# Side-chain swaps in a nanobody against a Bradyrhizobium helix-turn-helix protein

The site poses a problem of mixed chemistry: a binder must cover leucines and a tryptophan while accommodating the charged side chains and exposed backbone around them. The target is an HTH cro/C1-type domain-containing protein from an unclassified Bradyrhizobium, possibly a single domain of it, and the binder is a 116-residue nanobody. All structures and outcomes here are computed predictions, not laboratory measurements.

Target sequence: MNKVQRIKSPSGEDMVVLSAADYERLVEAAEDQRDSEIAERSRKAIERGEIETLTSAEAKELLATKSPLAFWRNKRGLTQGALSKASGVAQGFISEIEAGNKPGTAATLKKLATVLKLTVDDLI

Starting nanobody: QVQLQESGGGLVQAGGSLRLSCAASGNIAKMFFIGWYRQAPGKEREFVAGILSWLYLSADSVKGRFTISRDNAKNTVYLQMNSLKPEDTAVYYCAARERGESTVYWGQGTQVTVSS

Predicted structure:
Amino acid sequence: MNKVQRIKSPSGEDMVVLSAADYERLVEAAEDQRDSEIAERSRKAIERGEIETLTSAEAKELLATKSPLAFWRNKRGLTQGALSKASGVAQGFISEIEAGNKPGTAATLKKLATVLKLTVDDLI
Amino acid sequence: QVQLQESGGGLVQAGGSLRLSCAASGNIAKMFFIGWYRQAPGKEREFVAGILSWLYLSADSVKGRFTISRDNAKNTVYLQMNSLKPEDTAVYYCAARERGESTVYWGQGTQVTVSS
């Protein structure tokens, strides 16, 4: 990388001037490094058992499900009653969330996600 | 409506590597699911790897060899395939489903052929 020219923005921020080719080269190099780091982190996560494994049948079910909560509860081998006991969420409320009758509050979904070893976003 | 375009397929020798890309027209950071399936001739389409929010999903058959990743700024999902085997030969499809919707969108597929 050659020496770069520096300028000030109208608001006084320090800025640099790069050719489009140099900018594109820097972006590509950063992407390549990020991709390598992501691949290594994913490999280590698999070694630690942090990546979830699905069969083709499970992945098809997950892709089509109207209730991610029901899917993940069944994947964890829990009945609604067992999930209720472990999470402190009433079984009837779990049943209504799975049926699509109630959305669940953020606090309720967090309790369920914690037991299922998921994030709230995985359930909605 | 989400449009998905796969690229990066080709012919490679066993033990080699390929990186597939899936460019999406929708915002991949807000997808319920985005990932990869494959279909070998005469077989059913099978799951390979996917992303559900921040949860990374993998099929047992490719665990440790294939790595899925995403670049939200480029609206693109990648499948890094290492240690390729002839049995990985298939058409690889990108698939996505938006949060709150039931429709699954599929790309047209990209051919991966692994020779001995």
């Amino acid at each position: 990388m050659n020496k770069v020219q520096r300028i000030k923005s109208p608001s006084g921020e320090d800025m640099v001037v790069l050719s489009a080719a140099d900018y594109e080269r820097l972006v590509e190099a950063a992407e390549d490094q990020r991709d390598s780091e992501i691949a290594e982190r994913s490999r280590k996560a698999i070694e630690r058992g942090e990546i979830e494994t699905l069969t083709s049948a499970e992945a098809k079910e997950l892709l089509a499900t109207k209730s991610p909560l029901a899917f993940w509860r069944n994947k964890r081998g829990l009945t609604q009653g067992a999930l209720s006991k472990a999470s402190g969420v009433a079984q009837g409320f779990i049943s209504e969330i799975e049926a699509g009758n109630k959305p669940g509050t953020a606090a309720t979904l967090k309790k369920l996600a914690t037991v299922l070893k998921l994030t709230v976003d995985d359930l909605i | 409506q989400v449009q998905l375009q796969e690229s990066g397929g080709g012919l490679v020798q066993a033990g080699g590597s390929l990186r597939l890309s899936c460019a999406a027209s929708g915002n991949i950071a807000k997808m319920f699911f985005i990932g990869w399936y494959r279909q070998a001739p005469g077989k059913e389409r099978e799951f390979v790897a996917g992303i559900l929010s921040w949860l990374y999903l993998s099929a047992d058959s490719v665990k440790g060899r294939f790595t899925i990743s995403r670049d939200n700024a480029k609206n693109t999902v990648y499948l890094q395939m290492n240690s390729l085997k002839p049995e990985d030969t298939a058409v690889y499809y990108c698939a996505a489903r938006e949060r709150g919707e039931s429709t699954v969108y599929w790309g047209q597929g990209t051919q991966v052929t692994v020779s001995s």

Numbering runs sequentially along each chain, without an antibody scheme. Swaps are always in the binder, and the starting design is the first lead.

## Trial 1. p.Leu52Phe

The predicted effect of p.Leu52Phe on binding is roughly neutral. This CDR2 position gives up contact with target Trp72 and meets target Leu62 instead, apparently an even hydrophobic trade. The current lead stays.

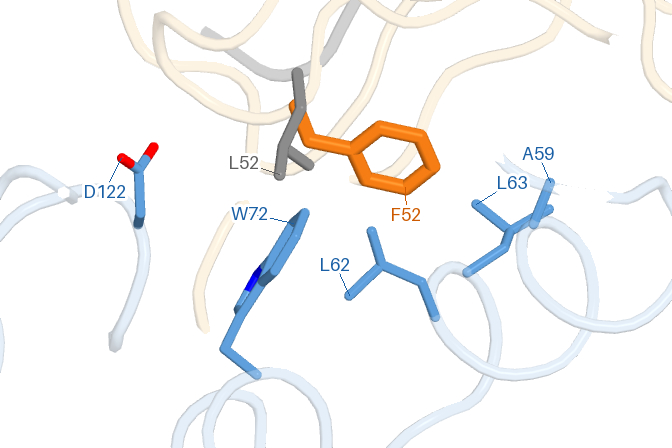
The p.Leu52Phe swap, old side chain gray and new orange, with target Leu62, Leu63 and Trp72 in blue. The close-ups each come from a single predicted structure, whose polar contacts are dashed; the description keeps to bonds found in a majority of the models.

## Trial 2. p.Phe32Asn/p.Leu52Pro/p.Ser58Ile

With p.Phe32Asn/p.Leu52Pro/p.Ser58Ile, the target is predicted to be held far more weakly. Previously, binder Phe32 in CDR1 covers target Leu62 and Pro68, binder Leu52 meets target Trp72, and binder Ser58 in CDR2 pairs with target backbone. The variant cannot be placed reliably, so its contacts explain nothing, and it is dropped.

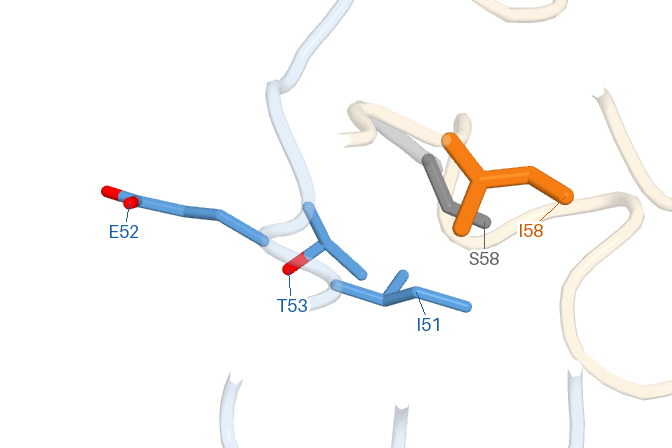
The p.Ser58Ile swap beside target Ile51, Glu52 and Thr53.

## Trial 3. p.Leu55Arg

Calculations indicate that p.Leu55Arg favors complex formation. Like the leucine, this CDR2 arginine lies against target Glu52 and Trp72, but it adds a salt bridge to target Asp122. A long, partly aliphatic chain with a positive tip plausibly suits both neighborhoods. This becomes the current lead.

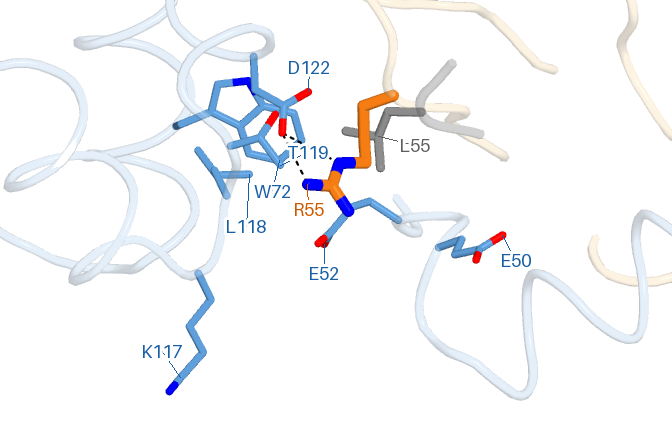
The p.Leu55Arg swap with target Glu52, Trp72 and Asp122.

## Trial 4. p.Trp54Asp

The binder bearing p.Trp54Asp is predicted to stick less well than the current lead. The CDR2 tryptophan rests against target Asp121, whereas aspartate puts a like charge beside it. Repulsion and lost packing may both contribute, and the swap is set aside.

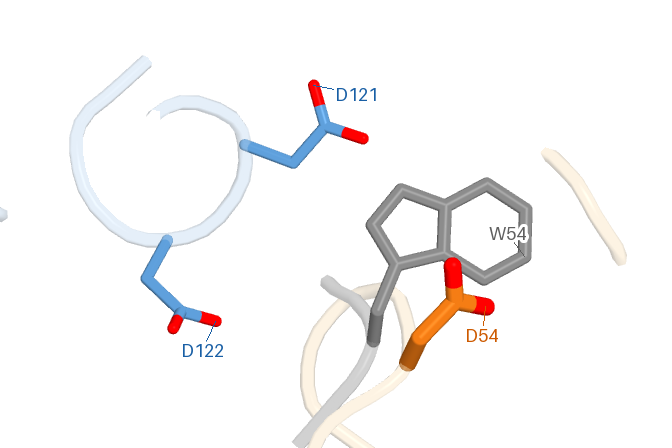
The p.Trp54Asp swap near target Asp121 and Asp122.

## Trial 5. p.Leu52Phe/p.Trp54Asp/p.Glu101Gly

Predicted affinity for p.Leu52Phe/p.Trp54Asp/p.Glu101Gly goes up. Binder position 52 moves from target Leu62, Phe71 and Trp72 to a cluster of target Leu54, Leu62 and Leu63. Binder Asp54 again faces target Asp121, and CDR3 position 101 makes no stable contact before or after. Better ring burial or removal of the glutamate could offset the repulsion, but neither is isolated. All three swaps enter the current lead.

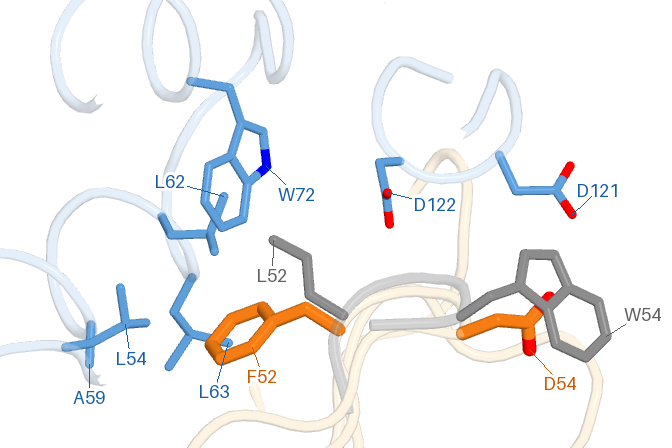
The p.Leu52Phe/p.Trp54Asp swaps with target Leu54, Leu62, Leu63 and Asp121.

## Trial 6. p.Phe32Met

With p.Phe32Met, binding is expected to fall sharply relative to the current lead. The phenylalanine spans target Leu62, Leu63 and Pro68, while methionine reaches only Leu63. Hydrophobicity alone seems insufficient without the broad ring. Binder Phe32 stays.

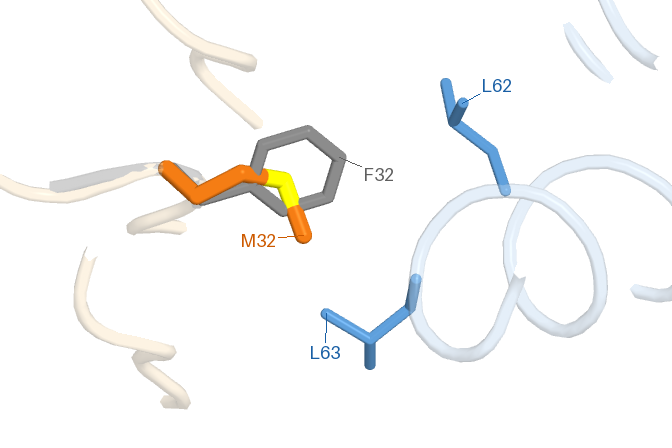
The p.Phe32Met swap with target Leu62 and Leu63, old binder superposed on the new pose.

## Trial 7. p.Phe33Glu

The predicted effect of p.Phe33Glu on binding is strongly unfavorable. The CDR1 ring sits on target Leu63, which glutamate only grazes, and neighboring binder Phe32 loses target Leu62 and Pro68. A carboxylate probably fits this nonpolar patch poorly. Binder Phe33 stays.

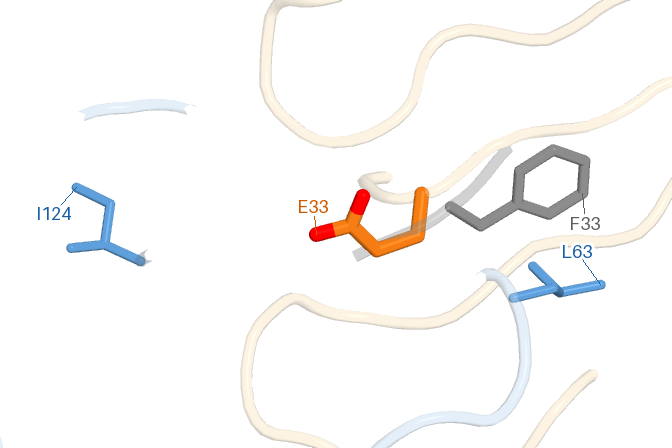
The p.Phe33Glu swap with target Leu63 and Ile124, old binder superposed.

## Trial 8. p.Asp54Ser/p.Arg55Gly/p.Ser58Thr

Should p.Asp54Ser/p.Arg55Gly/p.Ser58Thr be adopted, the target is expected to be held more weakly. Serine removes the like-charge pairing and hydrogen-bonds to target Thr119 and Asp122, while threonine adds contact with target Ile51 and Thr53. Glycine, however, forfeits the arginine's salt bridge and its contact with target Trp72, which may outweigh those gains. None is kept.

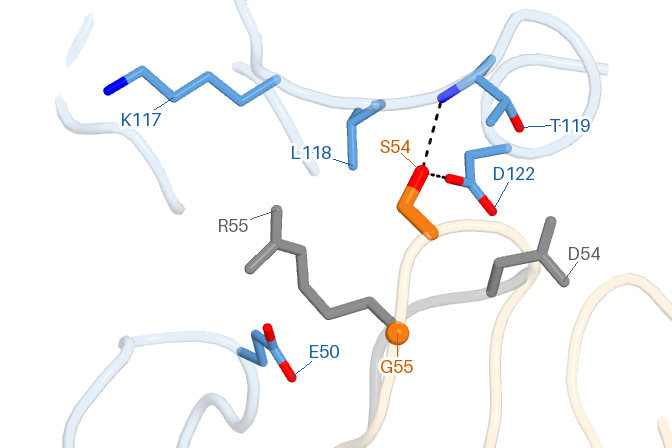
The p.Asp54Ser/p.Arg55Gly swaps with target Leu118, Thr119 and Asp122, old binder superposed.

## Trial 9. p.Arg99Leu

Calculations indicate that p.Arg99Leu is about neutral toward complex formation. The CDR3 arginine only skims target Asp121 and Ile124, and leucine skims Ile124, so little seems to be at stake. The current lead stays.

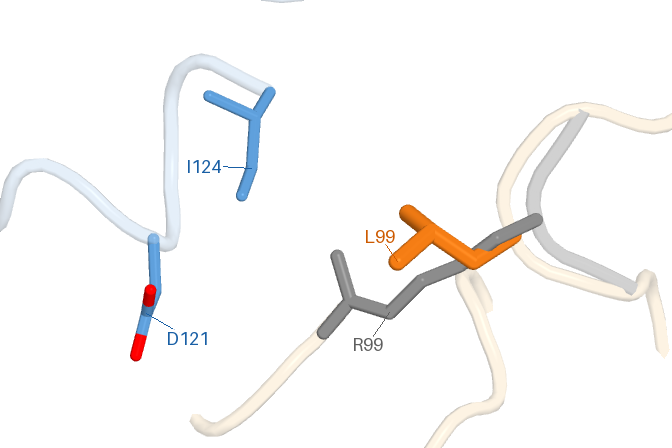
The p.Arg99Leu swap near target Asp121 and Ile124.

## Trial 10. p.Phe52Val

The binder bearing p.Phe52Val is predicted to stick less well than the current lead. Valine retains target Leu62 but not Leu54 or Leu63, and binder Leu57 loses target Trp72. Valine is probably too short for a space that suits leucine or phenylalanine, and it is not kept.

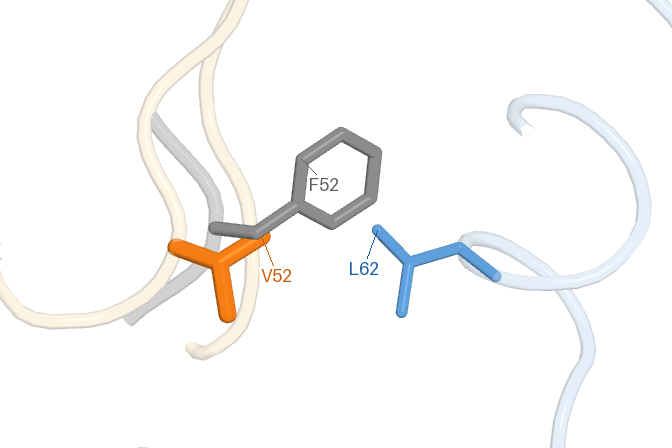
The p.Phe52Val swap beside target Leu62, old binder superposed.

## Trial 11. p.Phe32Tyr/p.Ser58Glu/p.Arg97His

Predicted affinity for p.Phe32Tyr/p.Ser58Glu/p.Arg97His drops steeply. Tyrosine leaves target Leu62, Leu63 and Pro68 for Ile124. Histidine in CDR3 lacks the arginine's hydrogen bonds to the backbone of target Leu63 and Thr65. Glutamate gains a hydrogen bond to target Thr53, seemingly too little compensation. The swaps cannot be judged separately, and all are dropped.

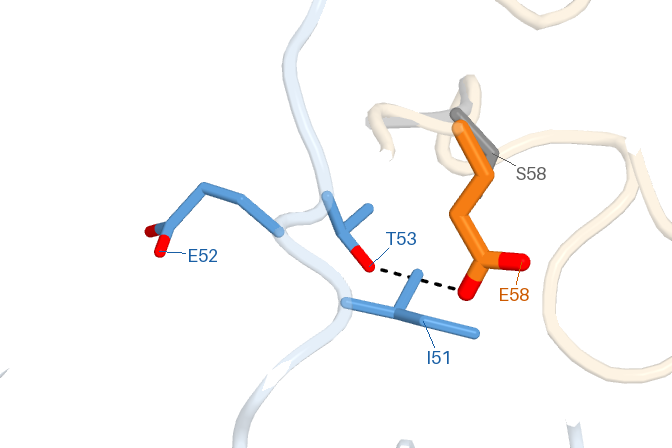
The p.Ser58Glu swap with target Ile51, Glu52 and Thr53, old binder superposed.

## Trial 12. p.Phe33Tyr/p.Asp54Thr/p.Arg55Thr

With p.Phe33Tyr/p.Asp54Thr/p.Arg55Thr, binding is expected to decrease. Tyrosine preserves contact with target Leu63, and binder Thr54 trades repulsion for hydrogen bonds to target Thr119 and Asp122. Binder Thr55 still meets target Trp72 but offers Asp122 a neutral hydrogen bond in place of a salt bridge, one possible cause. The current lead stays.

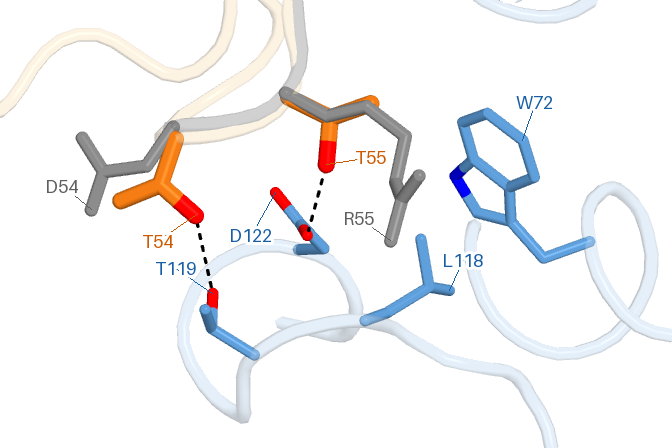
The p.Asp54Thr/p.Arg55Thr swaps with target Trp72, Thr119 and Asp122, old binder superposed.

## Trial 13. p.Asp54Gly/p.Arg55Thr/p.Ser58Asn

The predicted effect of p.Asp54Gly/p.Arg55Thr/p.Ser58Asn on binding is strongly unfavorable. Glycine and threonine hydrogen-bond to target Asp122, but the salt bridge and the arginine's contact with target Trp72 disappear. Asparagine keeps the backbone pairing with target Leu54. Losing the arginine may again matter, and glycine could loosen the loop. None is kept.

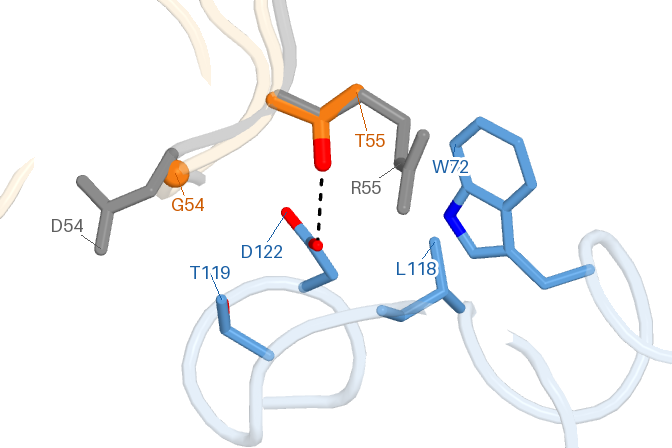
The p.Asp54Gly/p.Arg55Thr swaps with target Trp72 and Asp122, old binder superposed.

## Trial 14. p.Tyr56Pro

Should p.Tyr56Pro be adopted, the target is predicted to be held more tightly. The CDR2 tyrosine has no stable partner in the current lead, whereas proline settles against target Ile51. Its ring may also stiffen the loop in a suitable shape. This becomes the current lead.

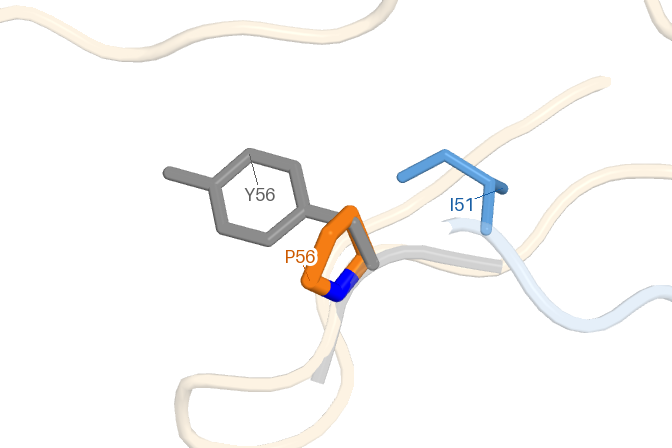
The p.Tyr56Pro swap beside target Ile51, old binder superposed.

## Trial 15. p.Phe33Leu/p.Leu57Tyr/p.Ser58Asp

Calculations indicate that p.Phe33Leu/p.Leu57Tyr/p.Ser58Asp strongly disfavors complex formation. Binder Leu33 keeps target Leu63 and adds Leu62, and binder Tyr57 in CDR2 keeps target Glu52, Leu54 and Trp72. Aspartate loses the backbone bond to target Glu52, while binder Phe32 and Arg55 lose target Leu62 and Trp72, respectively. These shifts do not clearly explain so large a decline. The current lead stays.

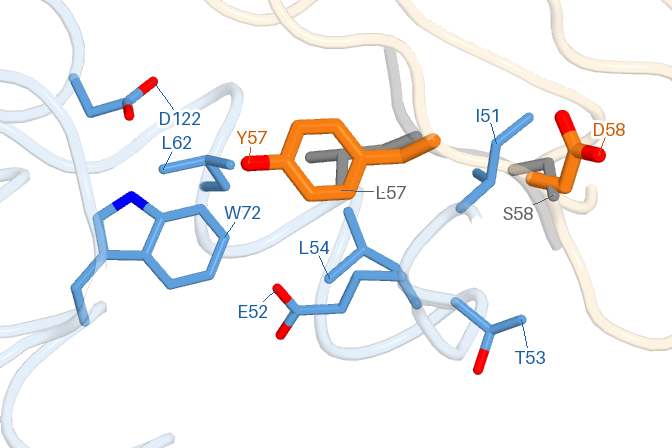
The p.Leu57Tyr/p.Ser58Asp swaps with target Glu52, Leu54 and Trp72.

## Trial 16. p.Phe32Gln

The binder bearing p.Phe32Gln is predicted to stick less well than the current lead. Glutamine abandons target Leu62 and Pro68 and merely brushes Ile124, again suggesting a need for the nonpolar ring. The contacts do not explain why methionine fares worse, albeit in an earlier lead. Binder Phe32 stays.

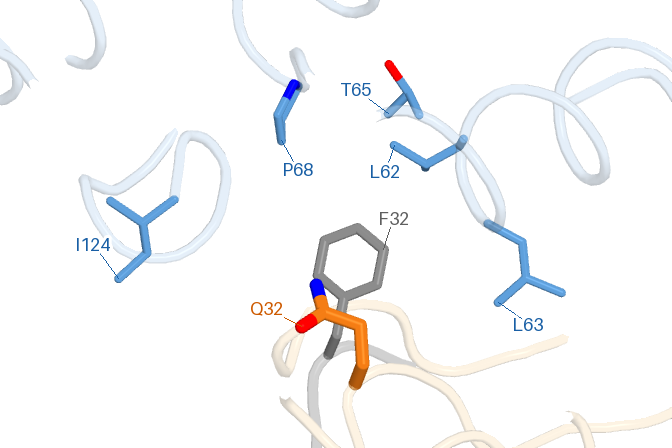
The p.Phe32Gln swap with target Leu62, Pro68 and Ile124.

## Trial 17. p.Phe52Tyr/p.Ser58Ile/p.Ala59Pro

Predicted affinity for p.Phe52Tyr/p.Ser58Ile/p.Ala59Pro falls sharply. Tyrosine hydrogen-bonds to target Trp72 and Asp122 but leaves target Leu54 and Leu63. Isoleucine meets target Ile46 and loses the backbone pairing with target Glu52 and Leu54. CDR2 position 59 stays marginal. The new hydrogen bonds apparently cannot repay these losses, and all three swaps are dropped.

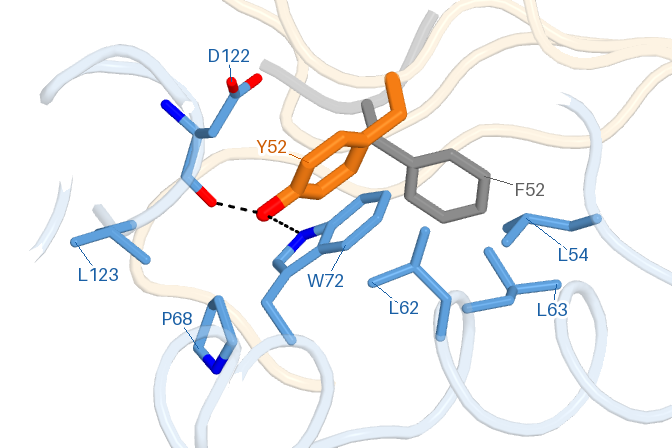
The p.Phe52Tyr swap with target Leu62, Trp72 and Asp122.

## Trial 18. p.Ser58Pro

With p.Ser58Pro, binding is expected to stay about level with the current lead. Proline, having no amide hydrogen, loses the backbone bond to target Glu52 but retains that to Leu54. It takes over target Ile51 from binder Pro56, and binder Asp60 gains hydrogen bonds to target Thr53 and Leu54. The changes seem to cancel, and the current lead stays.

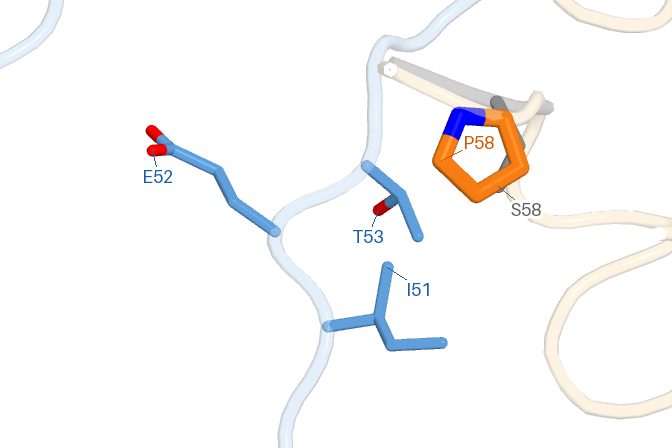
The p.Ser58Pro swap with target Ile51, Glu52 and Thr53, old binder superposed.

## What the target wants from a binder

The best design overall is the trial 14 variant, p.Leu52Phe/p.Trp54Asp/p.Leu55Arg/p.Tyr56Pro/p.Glu101Gly. It is predicted to bind far better than the start, with a confidently modelled interface.

Final nanobody: QVQLQESGGGLVQAGGSLRLSCAASGNIAKMFFIGWYRQAPGKEREFVAGIFSDRPLSADSVKGRFTISRDNAKNTVYLQMNSLKPEDTAVYYCAARERGGSTVYWGQGTQVTVSS

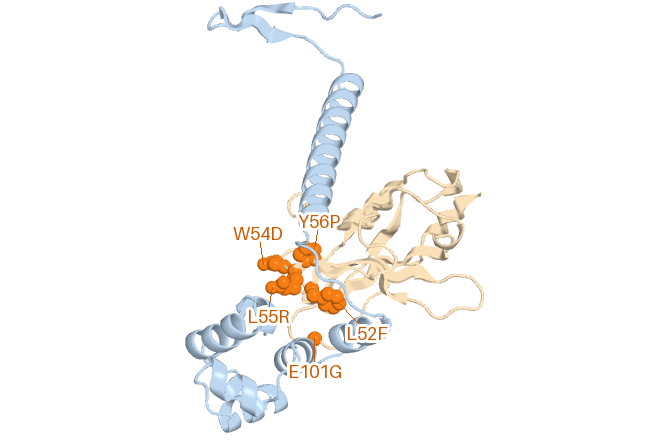
The final complex, target pale blue and binder pale orange, with side chains that differ from the start as orange spheres.

The predictions favor large nonpolar side chains over target Leu54, Leu62, Leu63 and Pro68, supplied by phenylalanines at binder positions 32, 33 and 52. They also favor binder Arg55, lying against target Trp72 and pairing with Asp122, and binder Pro56 against target Ile51. Binder position 58 is best left as a residue, such as serine or proline, that preserves backbone pairing with target Leu54.

Binder Leu57 against target Trp72, binder Arg97 bonded to target backbone, and framework salt bridges from binder Asp71 and Lys74 to target Arg34 and Glu31 persist, though none is tested alone. Binder position 99 tolerates leucine.

The predictions disfavor replacing binder Phe32, putting glutamate at 33, shrinking 52 to valine, and combinations that remove Arg55. Binder Asp54 should not be copied on principle: it survives within a favorable combination, but on its own, placing that acid beside target Asp121 weakens predicted binding.